Designing a helical binder for a carboxypeptidase regulatory-like domain

A phenylalanine on a strand, flanked by aspartates, is the landmark of this site on a carboxypeptidase regulatory-like domain-containing protein from a Planctomycetota bacterium. Nearby loops offer another phenylalanine and a stretch of glycine, serine and proline. Our binder has 79 residues and meets this surface with two helices. All structures and effects of sequence changes here are inferred by computation, and none is measured.

Target sequence: MGLTRRLLWRSTPVLLLLTAVGCGAGTSEDLASVAGRVTCGMKPLAGAVVEFQPLERGGSPSSGTTDENGDYELMYSFDAPGAMVGDHVVRIRTARTDFDDQGNEIQLEERVPAEFNARSTLRRTVEPGDNRFDFDLPLPVD

Starting binder: DENEEIARHYYRRYLEFRLFYLIMRSRHKILRYLLKKNAGDKGIAEALEKELEKTRKKMRDYYNMMFYFIMVYFKALAQ

Predicted starting complex, target first:
Amino acid sequence: MGLTRRLLWRSTPVLLLLTAVGCGAGTSEDLASVAGRVTCGMKPLAGAVVEFQPLERGGSPSSGTTDENGDYELMYSFDAPGAMVGDHVVRIRTARTDFDDQGNEIQLEERVPAEFNARSTLRRTVEPGDNRFDFDLPLPVD
Amino acid sequence: DENEEIARHYYRRYLEFRLFYLIMRSRHKILRYLLKKNAGDKGIAEALEKELEKTRKKMRDYYNMMFYFIMVYFKALAQ
Repeated sequence: MGLTRRLLWRSTPVLLLLTAVGCGAGTSEDLASVAGRVTCGMKPLAGAVVEFQPLERGGSPSSGTTDENGDYELMYSFDAPGAMVGDHVVRIRTARTDFDDQGNEIQLEERVPAEFNARSTLRRTVEPGDNRFDFDLPLPVD
Repeated sequence: DENEEIARHYYRRYLEFRLFYLIMRSRHKILRYLLKKNAGDKGIAEALEKELEKTRKKMRDYYNMMFYFIMVYFKALAQ
């Protein structure tokens, strides 16, 4: 009874110190929810990484990986969903490091034209609130 | 110096994602061990396979983000 209350009171100053140390970490960024779907030739594009890179210098990107239905949700950090409010360059790629059932690294091949990743000019503006951005890519480059 | 502040910010982001990647990698090893121990129970094995896939997804996401941040860190230093 008294131990738990004392531990909670002692922990409060530590939490305040941690938040003070974190003020320069950019945790005060305005984040907004971003989700959507990626398709290619009317079919879901599964396993694609969607990256939103802020145009603001020094801004941190958000990313998400599409599922079997081509759906994605952006994550800014471990448990912080969304992306910074503002203008972004969007990159979509399938080339990335993946992991097999044993946890070994495997390199996945790029299946998305460079115009949507390395040479991307896709731009979207993230606004406060919930954002939905769907991307329908032209037929795959075979 | 503004460039140094940006580089330090990217390096902190790299360290954060590296830490969480390493945690997920360890979780993956533990889950694989549990799957081997419970392979005879179909219900438990299926649940563990789902958790393994969720863990691999997080490993993929965090690994690729940490790689991104270490690359932009070096880019900021080279200017």

Each step makes one or more swaps in the parent, the best binder so far.

Step 1. Problem: On helix 1, F20 rests against target F78, and R32 hydrogen-bonds to target Q102. Are F20Q and R32L likely to make the binder stickier? Solution: Yes, likely far stickier, and this becomes the parent. Both new residues keep their partners, though L32 has no hydrogen bond. Binder F17 reaches target F78, while binder Y10 and R56 bond to the backbone of target G59 and D101, respectively. The helices may seat better, but neither swap can take sole credit.

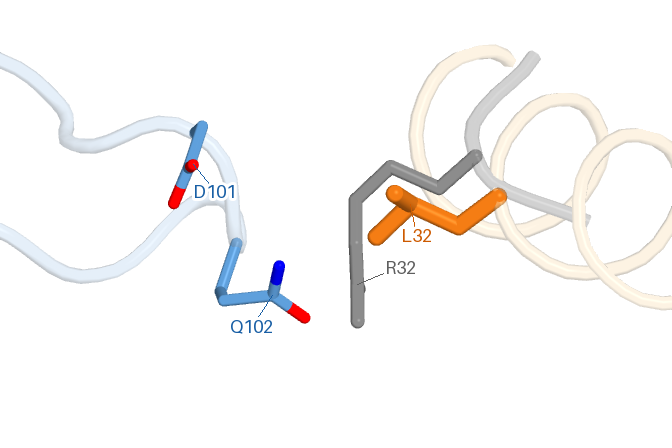
R32L beside target D101 and Q102, with the old side chain gray, the new one orange and target residues blue. Here and below, any dashes link polar atoms that lie close in one sampled model; the text follows the consensus of the predictions, so the two can differ.

Step 2. Problem: F17 on helix 1 lies against target S77 and F78, and R56 on helix 2 bonds to the backbone of target D101. Do F17K and R56Y compromise binding? Solution: Yes, predicted binding is severely compromised, and the binder cannot be placed reliably. Losing an aromatic contact, or a positive charge beside the target's aspartates, could be responsible.

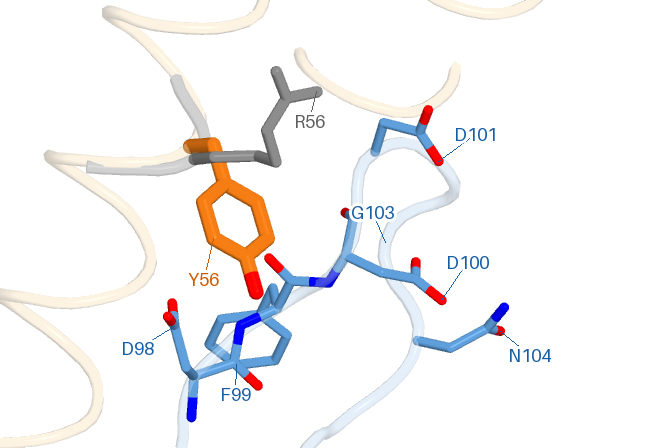
R56Y, laid onto the parent's pose, near target D98, F99, D100 and D101.

Step 3. Problem: Q20 touches target F78, and M59 on helix 2 touches target F99. What would you expect from Q20E and M59R? Solution: Expect much weaker binding. Both contacts persist, but binder H28 leaves target Q102, and binder R56 trades target D101 for a salt bridge with D98. Putting charges against aromatic rings may cost too much in lost hydration.

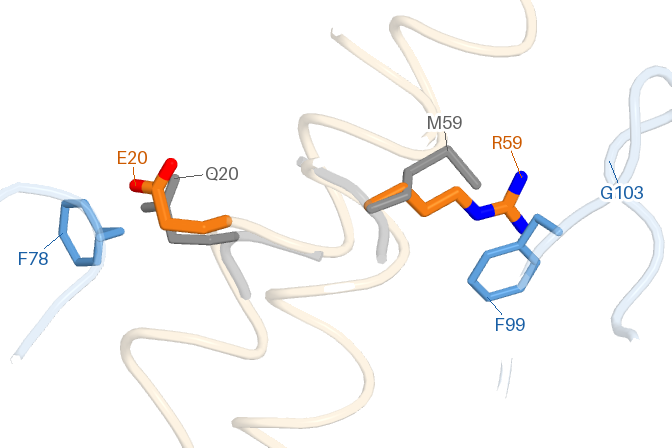
M59R and Q20E with target F78, F99 and G103.

Step 4. Problem: M59 presses against target F99. Is the M59F variant predicted to bind more strongly than the parent? Solution: No, far more weakly. F59 still meets target F99, and binder R25 gains a backbone bond to target G103, so the contacts do not explain the drop. Perhaps flexible methionine fits where a rigid ring fits poorly.

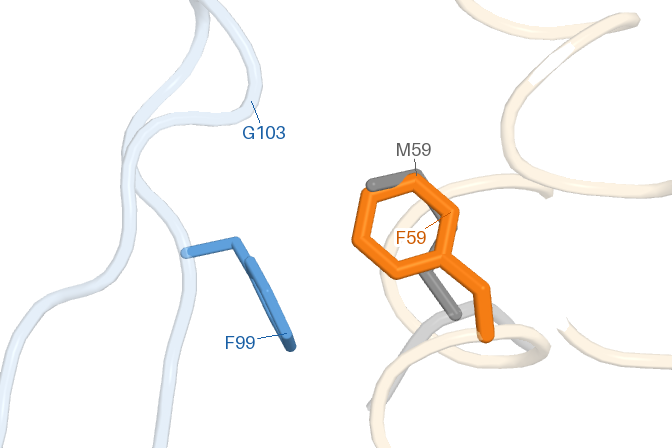
M59F beside target F99 and G103.

Step 5. Problem: On helix 2, M59 meets target F99, while D61 only grazes target T65. Is predicted binding better after M59V and D61N, or not? Solution: It is far worse, with no dependable placement. Valine is short and a poor helix former, so it may not replace methionine, although D61N could contribute.

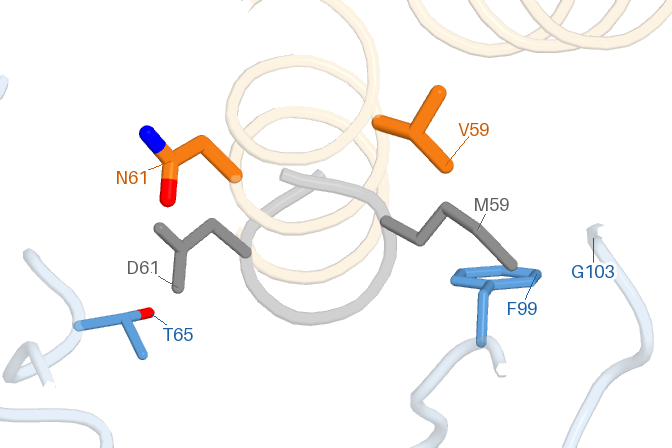
M59V and D61N with target T65, F99 and G103.

Step 6. Problem: N64 on helix 2 hydrogen-bonds to the backbone of target T97. Is N64K likely to make the binder stickier? Solution: No, likely far less sticky. The bond disappears, the binder shifts, and K64 sits near target R93. Repulsion between these positive charges plausibly adds to the loss.

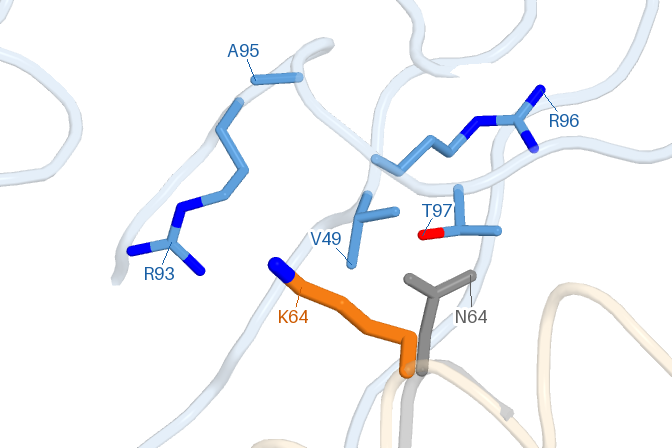
N64K among target V49, R93, R96 and T97.

Step 7. Problem: Q20 touches target F78, Y21 on helix 1 touches target F99, and N64 bonds to target T97. Do Q20L, Y21F and N64V compromise binding? Solution: Yes, predicted binding is weaker. L20 and F21 keep their partners, but V64 gives up the hydrogen bond and rests against target V49. Binder R13 loses its bond to target S60, and binder F17 leaves target F78. Greasier side chains seem not to repay these losses.

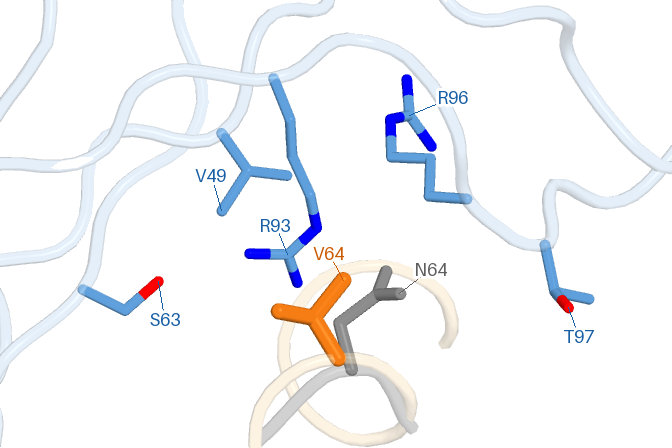
N64V among target V49, S63, R93, R96 and T97.

Step 8. Problem: F69 on helix 2 covers target P61. What would you expect from F69S? Solution: Expect much weaker binding. S69 finds no lasting partner and the binder shifts, with its Y10 moving from target G58 and G59 onto P61. Rings stack well against proline, and serine is probably too small to substitute.

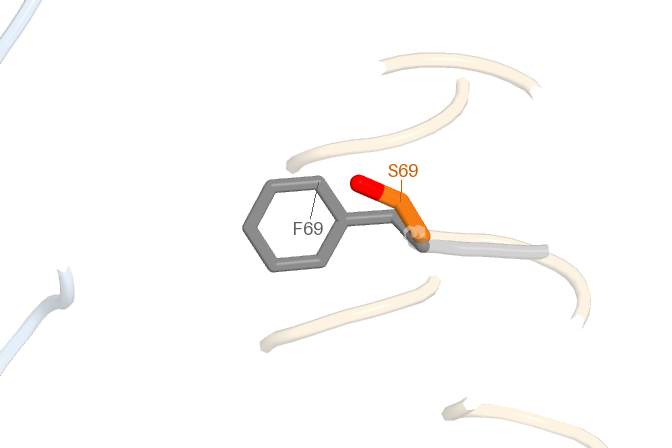
F69S, with the parent laid onto the new pose and no target residue close enough to draw.

Step 9. Problem: D61 brushes target T65, and its neighbor Y62 leans on target F78. Is the variant with D61N and Y62V predicted to be the stronger binder? Solution: No, it is far weaker. N61 makes no steady contact. V62 still touches target F78, as binder M24 and K58 now do, but binder F17 loses it and binder Y10 loses its bond to target G59. Shrinking residue 62 may disturb the packing, though D61N remains a suspect.

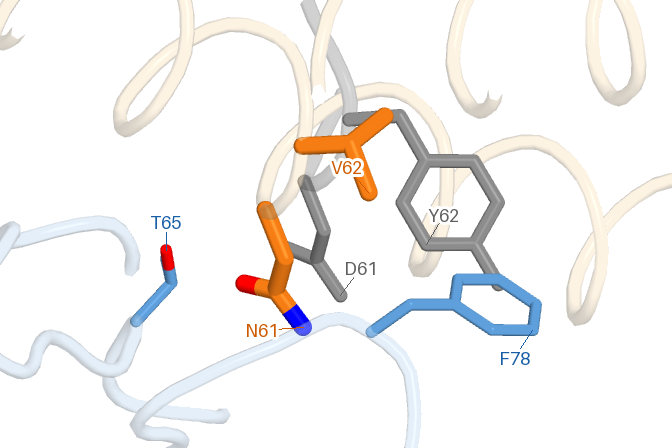
D61N and Y62V with target T65 and F78.

Step 10. Problem: E2, at the start of helix 1, skims target R57. F17 meets target S77 and F78, and R56 bonds to target D101. Is predicted binding better after E2D, F17H and R56Q, or not? Solution: It is much worse. D2 changes little, and H17 keeps both partners while adding a backbone bond to target F78. Q56 hardly reaches target D100 and D101, making the loss of arginine a plausible, though unisolated, cause.

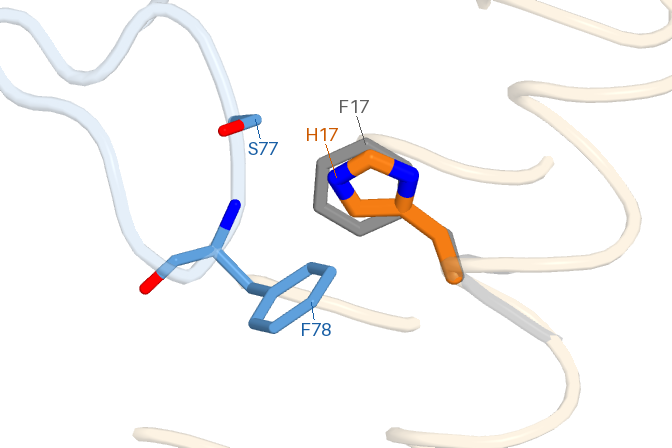
F17H beside target S77 and F78, with the parent laid onto the new pose.

Step 11. Problem: Q20 and Y21 touch target F78 and F99, respectively. Are Q20F and Y21K likely to make the binder stickier? Solution: No, likely far less sticky. F20 keeps its partner, but K21 leaves target F99 and only grazes E105, while binder R56 loses its backbone bond to target D101. Uncovering target F99 may hurt, as may undoing F20Q.

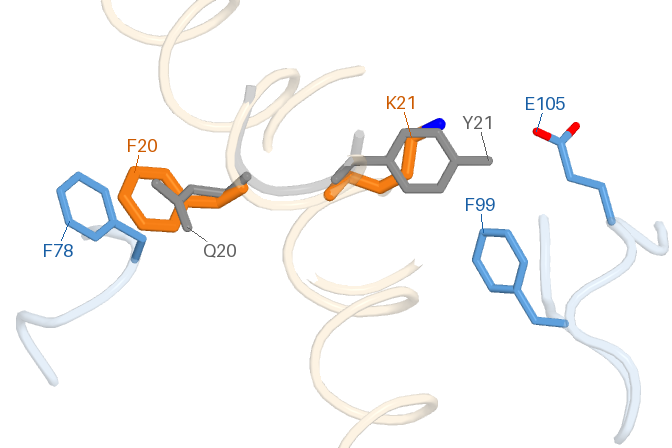
Q20F and Y21K with target F78, F99 and E105.

Step 12. Problem: Y10 on helix 1 lies along target G58 and bonds to the backbone of G59. L32 touches target Q102, and R56 bonds to target D101. Do Y10A, L32V and R56A compromise binding? Solution: Yes, predicted binding falls sharply, and no trustworthy arrangement emerges. All three side chains shrink, presumably loosening both ends of the interface together.

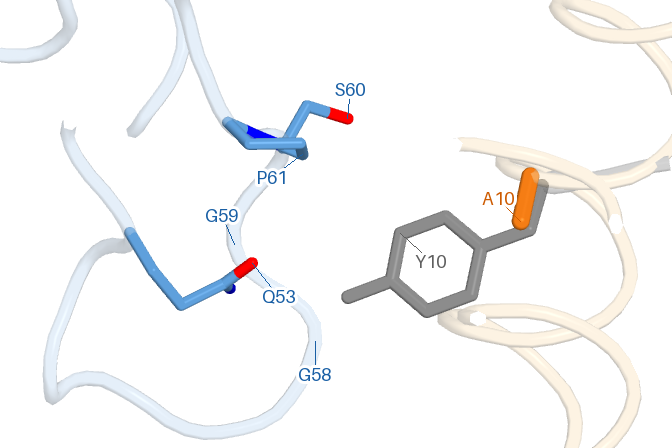
Y10A, laid onto the parent's pose, near target Q53, G58, G59, S60 and P61.

Step 13. Problem: M59 meets target F99, while M65 on helix 2 lightly touches target P61, S63, M75 and Y76. What would you expect from M59Q and M65L? Solution: Expect far weaker binding, with the binder's position uncertain. Glutamine is flexible like methionine but polar, so position 59 may need both flexibility and hydrophobicity. The share due to M65L is unknown.

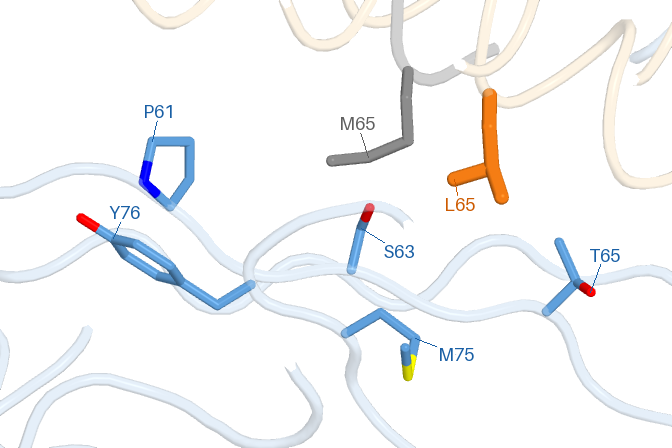
M65L among target P61, S63, T65, M75 and Y76.

Step 14. Problem: F17 meets target S77 and F78, Y21 meets target F99, and Y63 on helix 2 covers target T97 and F99. Is the variant with F17Y, Y21F and Y63L predicted to beat the parent? Solution: No, it is about equivalent, so the parent stays. All three keep their partners, and Y17 adds a backbone bond to target F78. Hydrophobic cover seems to matter more here than exact identity.

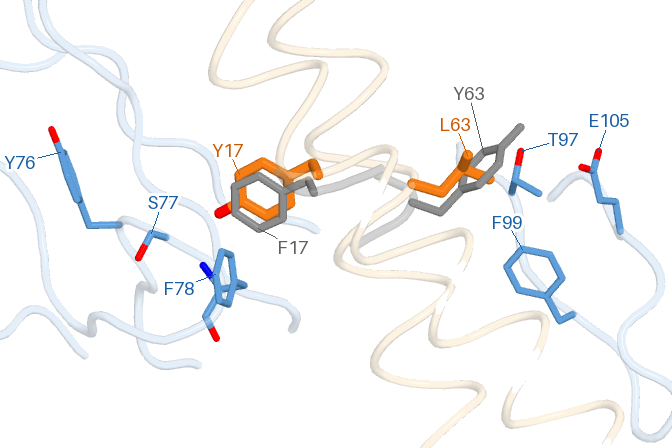
F17Y and Y63L with target S77, F78, T97 and F99.

Step 15. Problem: Y21 touches target F99, F67 on helix 2 has no regular partner, and F69 covers target P61. Is predicted binding better after Y21M, F67E and F69H, or not? Solution: Better, yes, and this becomes the parent. M21 and H69 keep their partners, and E67 brushes target T97. Binder R25 gains a salt bridge to target E105, and binder Y62 and Y68 settle against target M75 and Q53, respectively, though binder R13 loses its bond to target S60. Methionine plausibly preserves the hydrophobic cover and histidine the ring, but the credit cannot be divided.

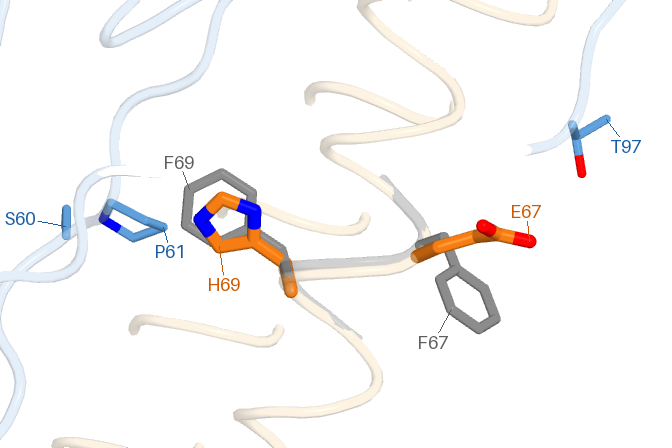
F69H and F67E with target S60, P61 and T97.

Step 16. Problem: F17 meets target S77 and F78, while N64 now lies loosely among target V49, T65, R93, R96 and T97. Are F17I and N64D likely to make the binder stickier? Solution: No, likely less sticky. D64 forms salt bridges with target R93 and R96, but I17 loses target S77 and binder Y62 leaves target M75. The bridges may not repay the cost of shedding water, or losing the ring at 17 may outweigh them.

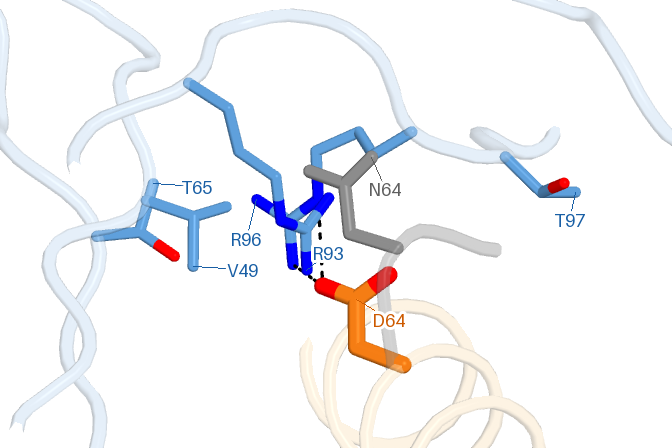
N64D among target V49, T65, R93, R96 and T97.

Step 17. Problem: R13 on helix 1 touches target S60 and bonds to the backbone of P61 and Y76. Y68 on helix 2 touches target E51 and P61 and bonds to Q53. Do R13M and Y68I compromise binding? Solution: No, predicted binding is about the same, and the parent stays. M13 loses steady contact, while I68 keeps target E51 and P61. Binder N64 bonds to target T65, and binder K75 nears the like-charged target R91. Either both swaps matter little or their effects cancel.

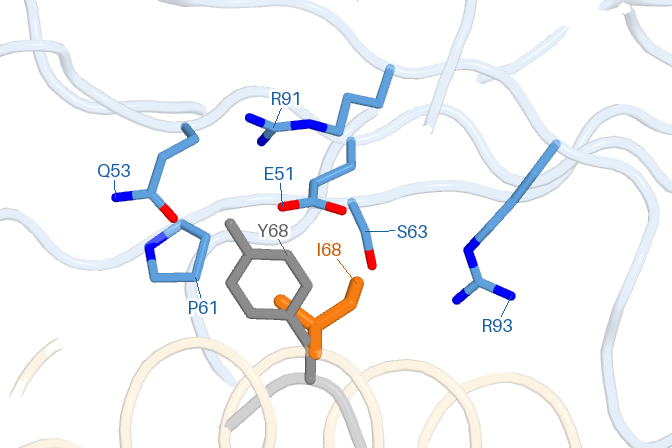
Y68I among target E51, Q53, P61, S63, R91 and R93.

Step 18. Problem: The parent's Y68 still contacts target E51, Q53 and P61. What would you expect from Y68I alone? Solution: Expect stronger binding, and the swap is kept. I68 gives up target Q53 but holds E51 and P61. Binder Y10, D61 and N64 close onto target G59, M75 and V49, respectively, though D61 loses a bond to target T65. The smaller side chain may allow a snugger fit. Comparison with step 17 suggests that R13M cancels this gain, probably by removing arginine's backbone bonds.

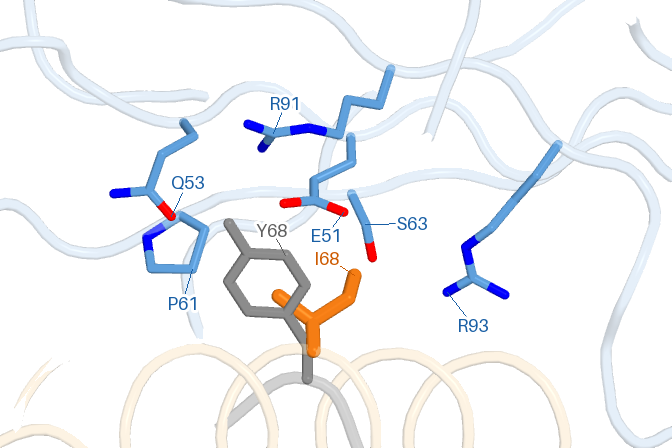
Y68I as the sole swap, near target E51, Q53, P61, S63, R91 and R93.

The best design carries F20Q, Y21M, R32L, F67E, Y68I and F69H. It has a confidently modelled interface and is predicted to bind far better than the starting binder.

Final binder: DENEEIARHYYRRYLEFRLQMLIMRSRHKILLYLLKKNAGDKGIAEALEKELEKTRKKMRDYYNMMEIHIMVYFKALAQ

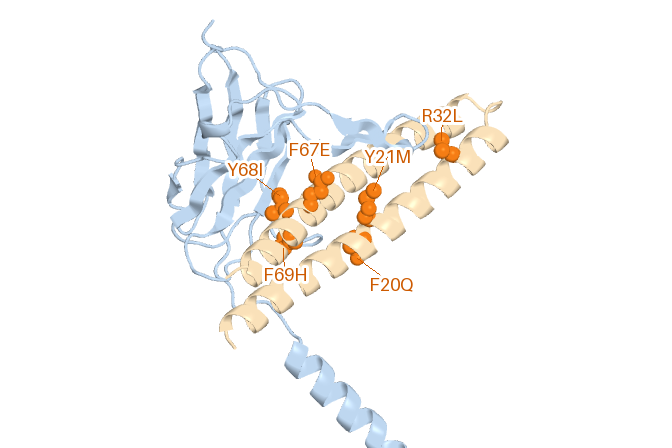
The whole final complex, with the target pale blue, the binder pale orange and side chains that differ from the start as orange spheres.

What does this target want? Around target F99, the predictions favor hydrophobic cover from binder positions 21, 59 and 63, with methionine the best residue tried at 59. Around target F78, they favor aromatic rings at binder 17 and 62, with glutamine at 20. Against target P61, they favor a ring at binder 69 and isoleucine over tyrosine at 68.

The favored polar contacts run from binder Y10 and R13 to the backbone of target G59 and Y76, and from binder R56 and R25 to the acidic target D101 and E105. Neutral asparagine at binder 64 fares best, and leucine at 32 suits target Q102.

The predictions disfavor lysine at binder 64 near target R93, charges at binder 17, 20, 21 or 59 against the target's phenylalanines, and small side chains at binder 10, 56, 62 or 69. Many of these preferences come from combined swaps, so the firmest are those isolated at 13, 59, 64, 68 and 69.